A glutamate, exposed on a helix between hydrophobic patches and a pair of arginines, marked the middle of our site on the Mic1 domain-containing protein from Naegleria. We approached it with a nanobody. None of these binders was made or tested, so every structure and binding effect is a prediction.

The target: MFSLHNIRRIKSETEIIQIVADNGRSLFRVTGTLKDNKNIAYAAMENDLYAFLYISNRLKQDDEIMSYVLERIFRLLASGNSEHIDFVQKTFLPHMDKSCKSLLVNLMKRDGMLFQFLRSKYLACYSLALLAVKQNARAIKFVHKPIYEYKTLARIAIEGDYNAAKEVVDQRAWENEQLIERAFKMKNLLRNCAKFTDISIISCDDEEDSE

The starting nanobody: QVQLQESGGGLVMTGGSLRLSCAVSGRTDGIERFAWFRQAPGKEREFVSGMGELPGITYSADSVKDRFTISRDKTKNTVYLQMNSLKPEDTAVYYCAALELAFSKGYFKAEGYDYWGQGTQVTVSS

Backbone model:
Amino acid sequence: MFSLHNIRRIKSETEIIQIVADNGRSLFRVTGTLKDNKNIAYAAMENDLYAFLYISNRLKQDDEIMSYVLERIFRLLASGNSEHIDFVQKTFLPHMDKSCKSLLVNLMKRDGMLFQFLRSKYLACYSLALLAVKQNARAIKFVHKPIYEYKTLARIAIEGDYNAAKEVVDQRAWENEQLIERAFKMKNLLRNCAKFTDISIISCDDEEDSE
Amino acid sequence: QVQLQESGGGLVMTGGSLRLSCAVSGRTDGIERFAWFRQAPGKEREFVSGMGELPGITYSADSVKDRFTISRDKTKNTVYLQMNSLKPEDTAVYYCAALELAFSKGYFKAEGYDYWGQGTQVTVSS
Repeated sequence: MFSLHNIRRIKSETEIIQIVADNGRSLFRVTGTLKDNKNIAYAAMENDLYAFLYISNRLKQDDEIMSYVLERIFRLLASGNSEHIDFVQKTFLPHMDKSCKSLLVNLMKRDGMLFQFLRSKYLACYSLALLAVKQNARAIKFVHKPIYEYKTLARIAIEGDYNAAKEVVDQRAWENEQLIERAFKMKNLLRNCAKFTDISIISCDDEEDSE
Repeated sequence: QVQLQESGGGLVMTGGSLRLSCAVSGRTDGIERFAWFRQAPGKEREFVSGMGELPGITYSADSVKDRFTISRDKTKNTVYLQMNSLKPEDTAVYYCAALELAFSKGYFKAEGYDYWGQGTQVTVSS
């Protein structure tokens, strides 16, 4: 059996696959060119999805790898097993960094509520927050603010799904934002027509006829 | 939800061959890993051979390497163990095992598998 110290000297794909198939995180110690090997990456990630953090940047952008990783994330989340769910939410997502950008983008497009589990610096990242809020307005709850960007995202959340957004938008953004005041006015005026109006449809922006 | 049923066991002479089959039924689309284990009388269940979803990548115990080959036919929902050059020490009950979602589980320990068949006896005579 190879020790973790000796794995750096191993050049054989077959031997590395056998090692990482039993301990996927040992991929961390594999030499850089072997981190670009698709079979080694798959064997490591099949054992422990955390190994994704150690594959080459090229493989992190690969469409087949991306499809595989996304499928496994959502299978773990849907498994009903708290250990699997905790792995994704508390171990895997919080450790993703800028090298995981392609995965982060795809995750937000598929389930914006996963935004809440990302590293704290990404909770202030406008581009990720925008994707998350467009996918699910409730994700606005987890956006860390620089104030002017938050107000824009809050407006997008309100316009996309008023009922979901109103329960979670930070009250201070509501209280001082002229947009929110106008949106509430428009919602109230149209309430009798639709019983409960979507504030984003009606707001002061509806009177701007740009195409 | 997954059921496994082995077949193909029996009596064979030293040097002979057998092919074990494992019929897989139930919710099969989520299974990520299959393996064969064996248990000789008075011994603990031991890993024989395994495979995941990666095509062409299999794992075998050193004692059966180059003699036993695991394979899968997805269209028949069947996993096979081709056993060649059989020896008396290969005599055991052979079990098919499956794991629906691999999660920090190695191939080589029985605790890593969720579903098990009833077993099929293989006896290798001198």

We numbered each chain sequentially, without an antibody scheme. That glutamate was the target's Glu46. The binder's CDR1 faced target Arg72 and Arg75, CDR2 lay on Ile17 and Tyr42, and CDR3 stretched from Ala21 past Asn47 to Phe87. Each variant carried mutations in the binder and was compared with the reference, the best design up to that point.

The L54V+I57T+L101R+S104E variant was expected to bind far less tightly than the starting reference. No reliable pose emerged. Shrinking CDR2's hydrophobic residues may have hurt, as might placing an arginine beside target Arg75, but we could not separate the causes.

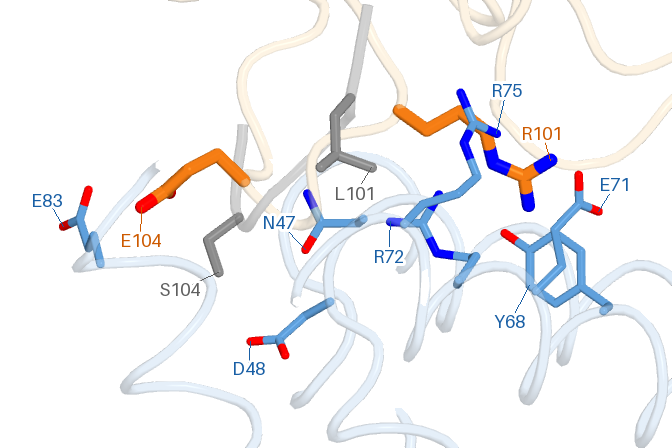
L101R and S104E laid onto the earlier pose near target Asn47, Asp48 and Arg75, with old side chains gray, new ones orange and target residues blue. Only one of the repeated predictions is pictured each time, with dashes for its possible hydrogen bonds; the text counts only contacts that most of the models share.

With L54M+L101Q, predicted binding seemed weaker. Methionine reached beyond target Tyr42 to Glu64 and Tyr68, but glutamine in CDR3 kept only His84, giving up leucine's packing on Arg75 and Leu76. That lost hydrophobic cover may have outweighed the gain.

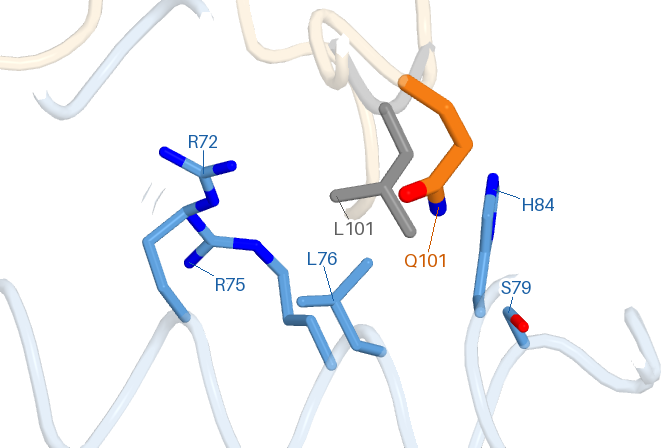
L101Q beside target Arg75, Leu76 and His84.

On our prediction, S104Q made binding stronger. Serine in CDR3 had formed a backbone hydrogen bond with target Asn47. Glutamine kept it, and its longer amide side chain also touched and hydrogen-bonded to Asp48, a likely source of the gain. Binder Arg33 picked up a salt bridge to target Glu46 as well. This became the reference.

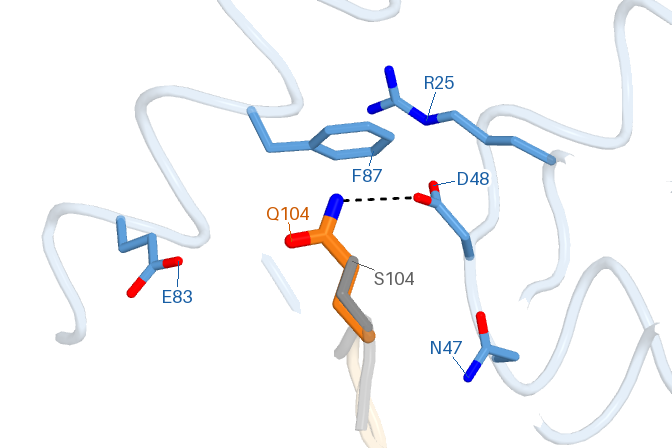
S104Q beside target Asn47 and Asp48.

Our model estimated that A102S greatly diminished binding. Alanine in CDR3 had only grazed the target, whereas serine made a backbone hydrogen bond to its Arg72. Binder Arg33 traded its Glu46 salt bridge for a hydrogen bond to that residue's backbone, though this hardly explained so large a drop.

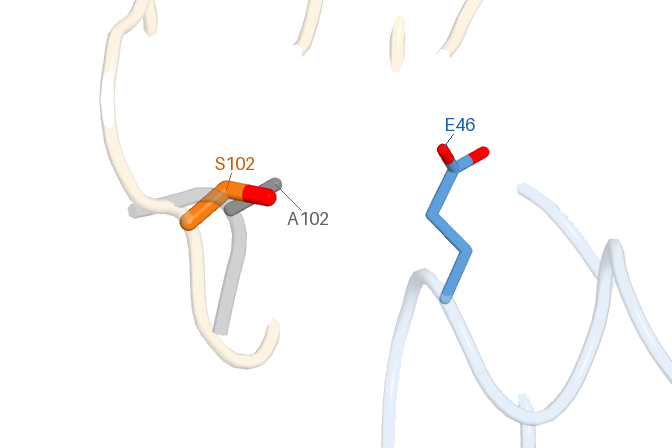
A102S near target Glu46.

Let's talk about L54I+P55K+A102S+Y107L. It helped predicted binding, and the pose shifted. In CDR2, Ile54 left target Tyr42 for Tyr68, Glu71, Arg72 and Arg75, while Lys55 gained a salt bridge to Glu64 that proline could not make. In CDR3, Leu107 gave up tyrosine's hydrogen bond to target Glu46 but gained a backbone bond with Ala21. All four mutations went forward, including the serine that had hurt alone.

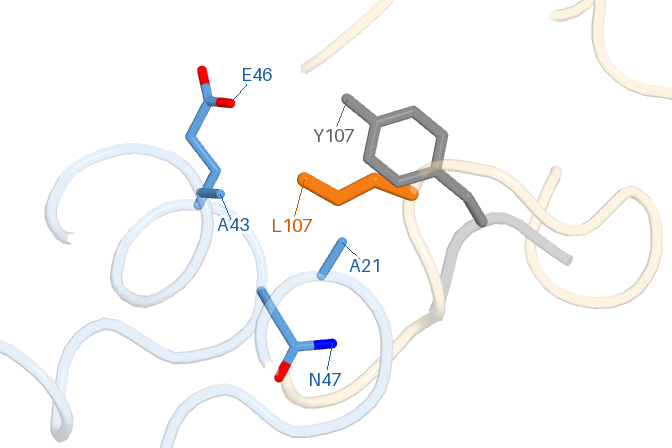
Y107L beside target Ala21 and Glu46.

Computed against this new reference, K55Y+Y59L+S102H+L107W came out about level. Tyr55 swapped the salt bridge for packing on target Tyr42, Glu64 and Tyr68, and Leu59 held Ile17 but lost Ala43. His102 kept the backbone bond to target Arg72, while Trp107 still covered Ala21 and Glu46. Gains and losses may have cancelled, and the reference stayed.

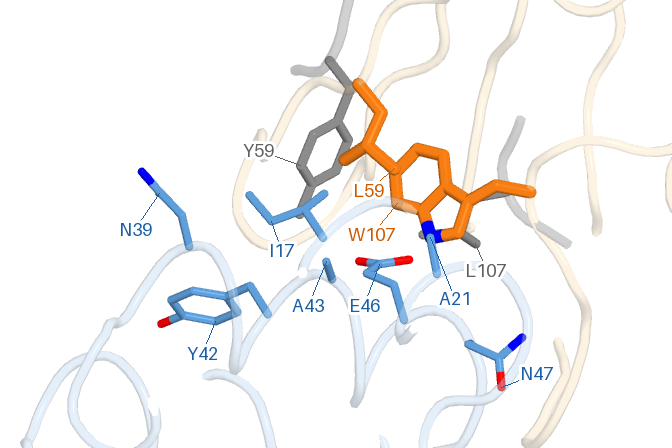
L107W and Y59L near target Ile17, Ala21, Ala43 and Glu46.

The Y59F+K105N variant was expected to bind about as well as the reference. Without its hydroxyl, the CDR2 ring lost a hydrogen bond to target Ala43 but added packing on Ala21 and Glu46. Asn105 kept and extended CDR3's backbone bonding around target Asn47. Neither mutation was kept.

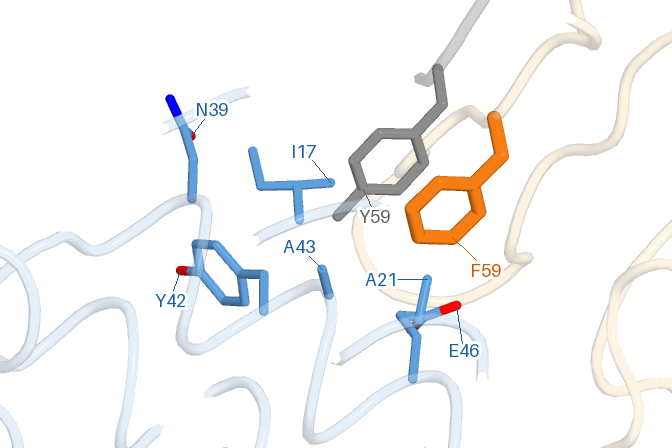
Y59F among target Ile17, Ala21, Ala43 and Glu46.

Predicted binding for K55Y+Q104Y seemed far weaker, and the model could not place the binder with confidence. Tyr55 had been tolerated in another combination, so suspicion fell on replacing Gln104, the partner of target Asp48, with a bulky ring. That remained an inference.

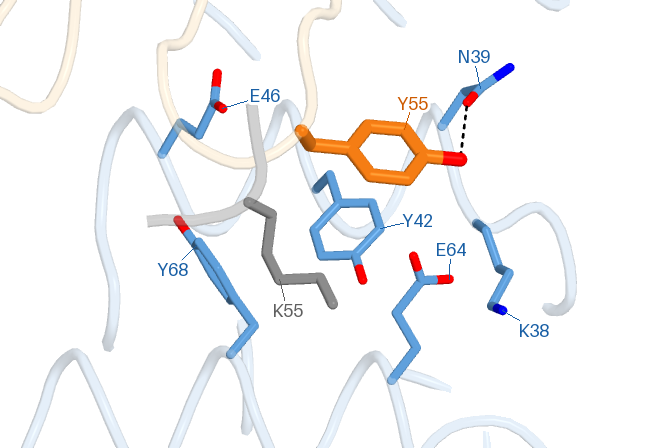
K55Y near target Tyr42, Glu64 and Tyr68.

By prediction, E32D+I54D+G106S+K109I made binding much weaker, again without a dependable pose. Binder Glu32 and Lys109 had formed salt bridges with target Arg72 and Asp22, while Gly106 had made little contact. Disturbing those pairs, or putting a charge into Ile54's packing site near target Glu71, could each have been costly.

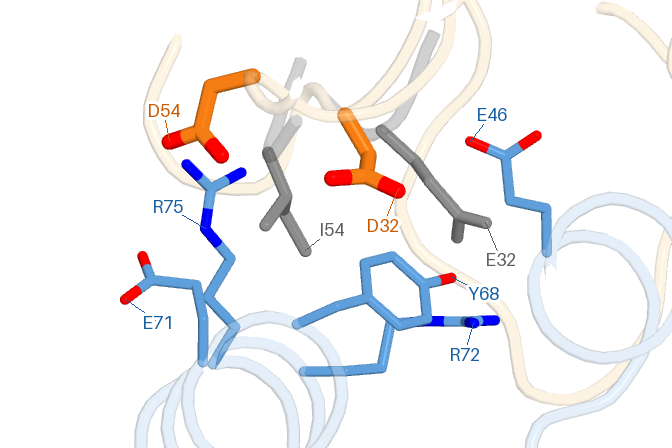
I54D and E32D laid onto the earlier pose near target Tyr68, Glu71, Arg72 and Arg75.

We estimated that R33Y+F103K sharply diminished binding. Tyr33 in CDR1 rested on target Glu46 without arginine's salt bridge. Lys103 in CDR3 paired with target Glu83 but abandoned phenylalanine's packing on His84 and Phe87. An exposed ion pair was probably poor compensation for that aromatic cluster.

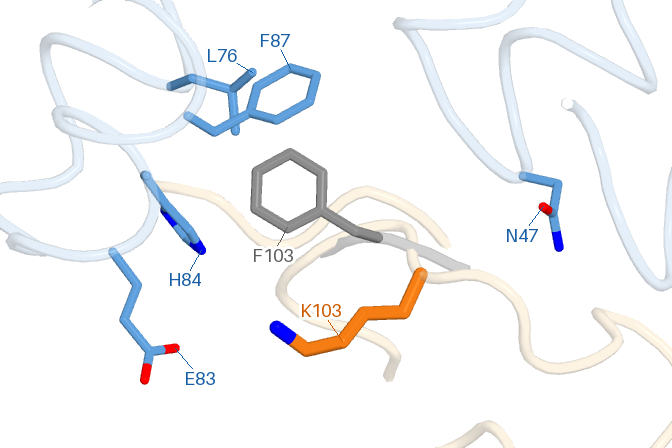
F103K beside target Glu83, His84 and Phe87.

Then consider I54F+Y59R. It hurt predicted binding badly. Phe54 retained target Tyr68 and Glu71 but lost both arginines. Arg59 gained a salt bridge to target Glu46 but left Ile17. Both changes surrendered packing, which may have mattered more than the new charge pair.

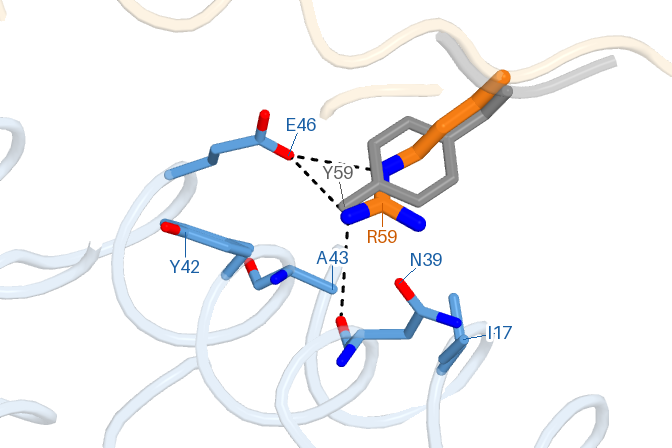
Y59R near target Ile17, Asn39, Ala43 and Glu46.

For L101P, the computed outcome was strongly negative. Leucine had lain against target Arg75 and Leu76, with a backbone hydrogen bond to His84, whereas proline merely brushed this surface. Binder Glu32 also lost its salt bridge to target Arg72, suggesting that the rigid ring disturbed neighbouring loops in this setting.

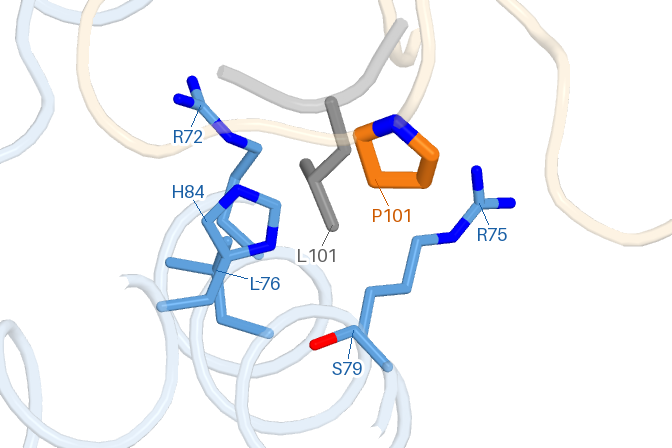
L101P near target Arg75, Leu76 and His84.

The R33Q+I54L+L101E+G106L variant was predicted to bind less tightly. Glu101 formed salt bridges with target Arg72 and Arg75, a natural charge match. But Gln33 all but let go of target Glu46, Leu54 retreated to Tyr42 and Tyr68, and Leu106 added almost nothing. The losses apparently prevailed.

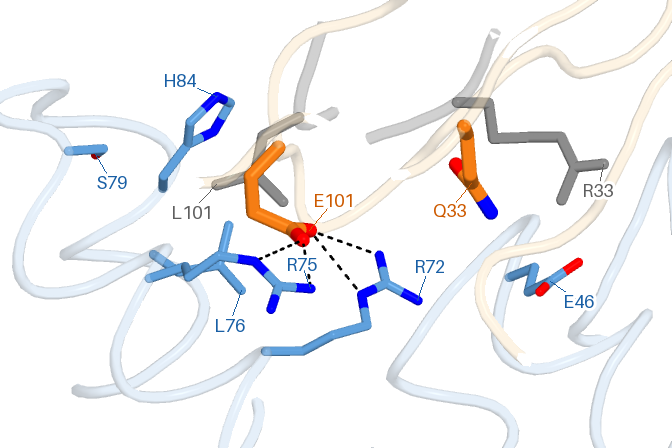
L101E and R33Q near target Glu46, Arg72 and Arg75.

Modelled binding for K55W+L101I seemed weaker. Isoleucine reproduced leucine's contacts. Trp55 lay on target Ser67 and Tyr68 without the Glu64 salt bridge, and binder Ile54 lost much of its packing. The large indole may have displaced its neighbour.

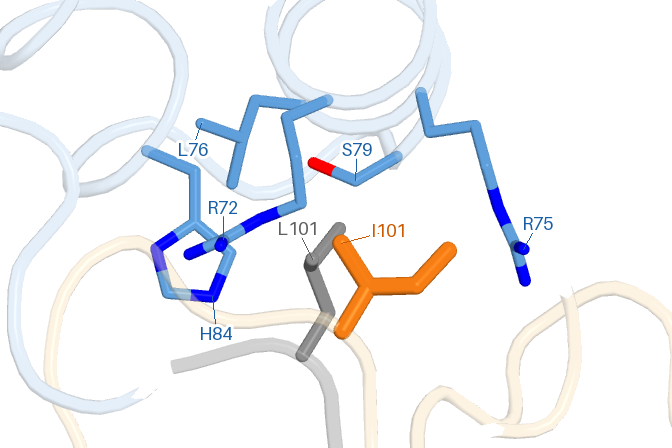
L101I beside target Arg75, Leu76 and His84.

On our prediction, R33F+L101P made binding stronger. Phe33 packed on target Glu46, and binder Lys105 now lay against that glutamate too, supplying a salt bridge. Pro101 touched target Arg75 and kept the backbone bond to His84. Since proline alone had done so poorly, Phe33 made the difference here, perhaps by reseating the loops, although it was never tried alone. The pair became the reference.

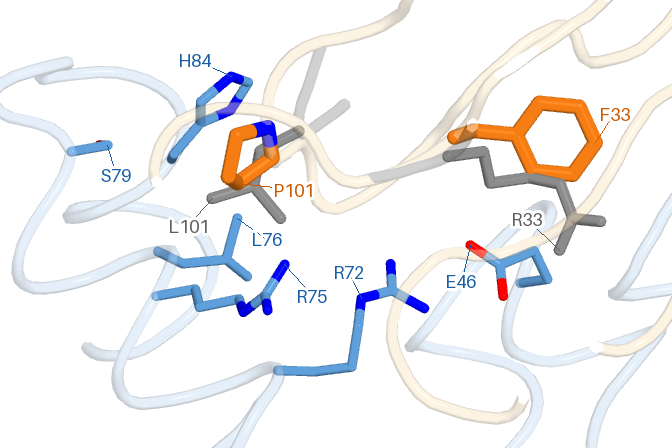
L101P and R33F near target Glu46, Arg75 and His84.

The model estimated that I54M+K105D greatly diminished binding, and it found no convincing pose. Aspartate put a negative charge where lysine had paired with target Glu46, making repulsion plausible. Methionine might also have fitted Ile54's site around target Tyr68 less well.

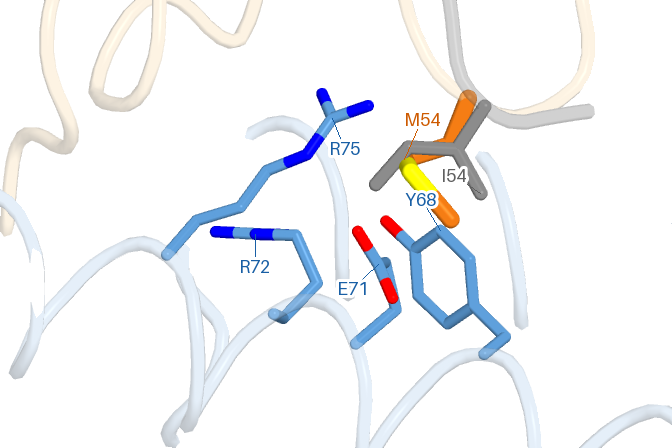
I54M near target Tyr68, Glu71, Arg72 and Arg75.

Now take P101E+K105R. It hurt predicted binding. Arg105 preserved the salt bridge to target Glu46 and the bonds to Asn47. Glu101 touched target Arg75 without forming a salt bridge and lost proline's backbone bond to His84, so its charge seemed to earn little.

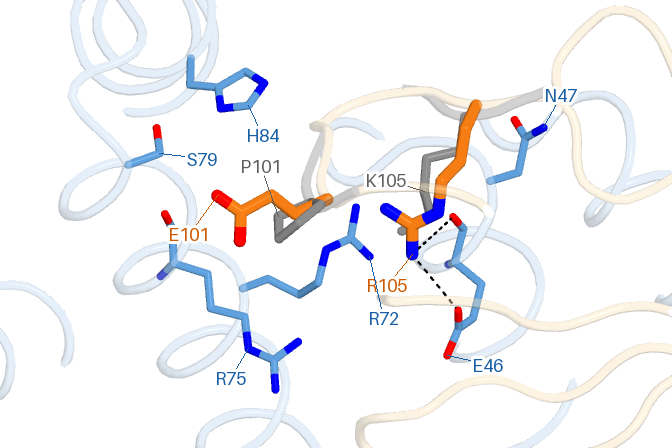
K105R and P101E near target Glu46, Asn47, Arg75 and His84.

Computed against the reference, G52I was negative for binding. Glycine in CDR2 had scarcely met the target, and isoleucine filled the space by its Tyr42, Glu46 and Tyr68. Yet binder Pro101 lost target Arg75, and Ser102 lost its bond to Arg72. The added bulk probably nudged CDR3 away.

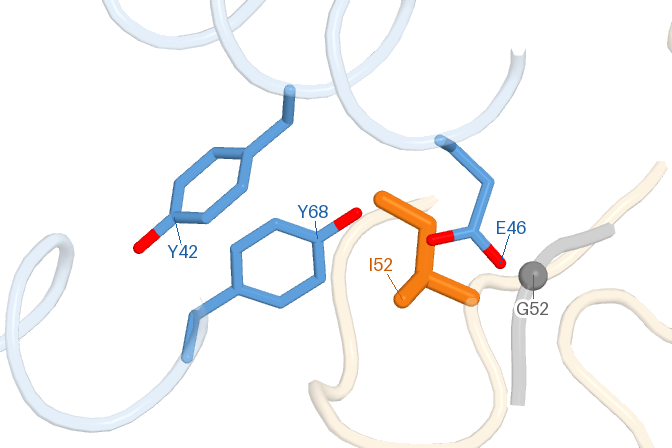
G52I among target Tyr42, Glu46 and Tyr68.

The best design overall therefore carried R33F+L54I+P55K+L101P+A102S+S104Q+Y107L. It was predicted to bind far better than the starting nanobody, with a confidently modelled interface.

Its sequence: QVQLQESGGGLVMTGGSLRLSCAVSGRTDGIEFFAWFRQAPGKEREFVSGMGEIKGITYSADSVKDRFTISRDKTKNTVYLQMNSLKPEDTAVYYCAALEPSFQKGLFKAEGYDYWGQGTQVTVSS

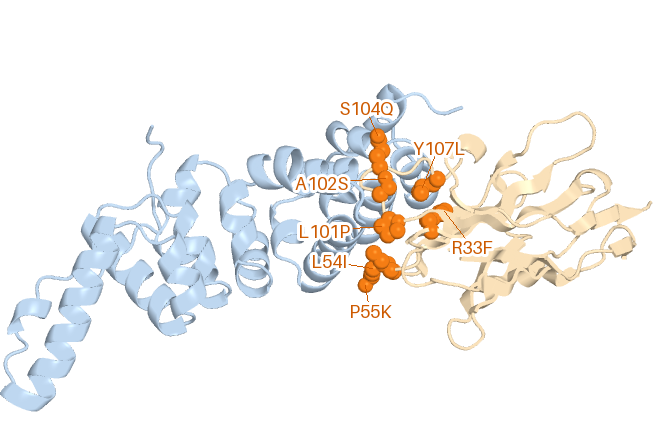
The whole final complex, with the target pale blue, the binder pale orange and side chains that differ from the start as orange spheres.

So what did this target want? The predictions favored a CDR3 whose backbone bonded to target Asn47, with glutamine at binder position 104 reaching Asp48 and phenylalanine at 103 against His84 and Phe87. Around target Glu46, they favored phenylalanine at binder position 33, paired with proline at 101, and lysine at 105, although asparagine had been tolerated there earlier. Binder Glu32 supplied a countercharge for target Arg72. In CDR2, the preferred arrangement was isoleucine at 54 against target Tyr68 and the arginines, lysine at 55 along the tyrosines, and an aromatic ring at 59 over Ile17.

The predictions argued against bulk at binder position 52 and, less directly, against acids at 54 or 105 and trading packing for charge at 59 or 103. They also discouraged using Ser102 or Pro101 without their accompanying mutations, since each was favorable only in combination.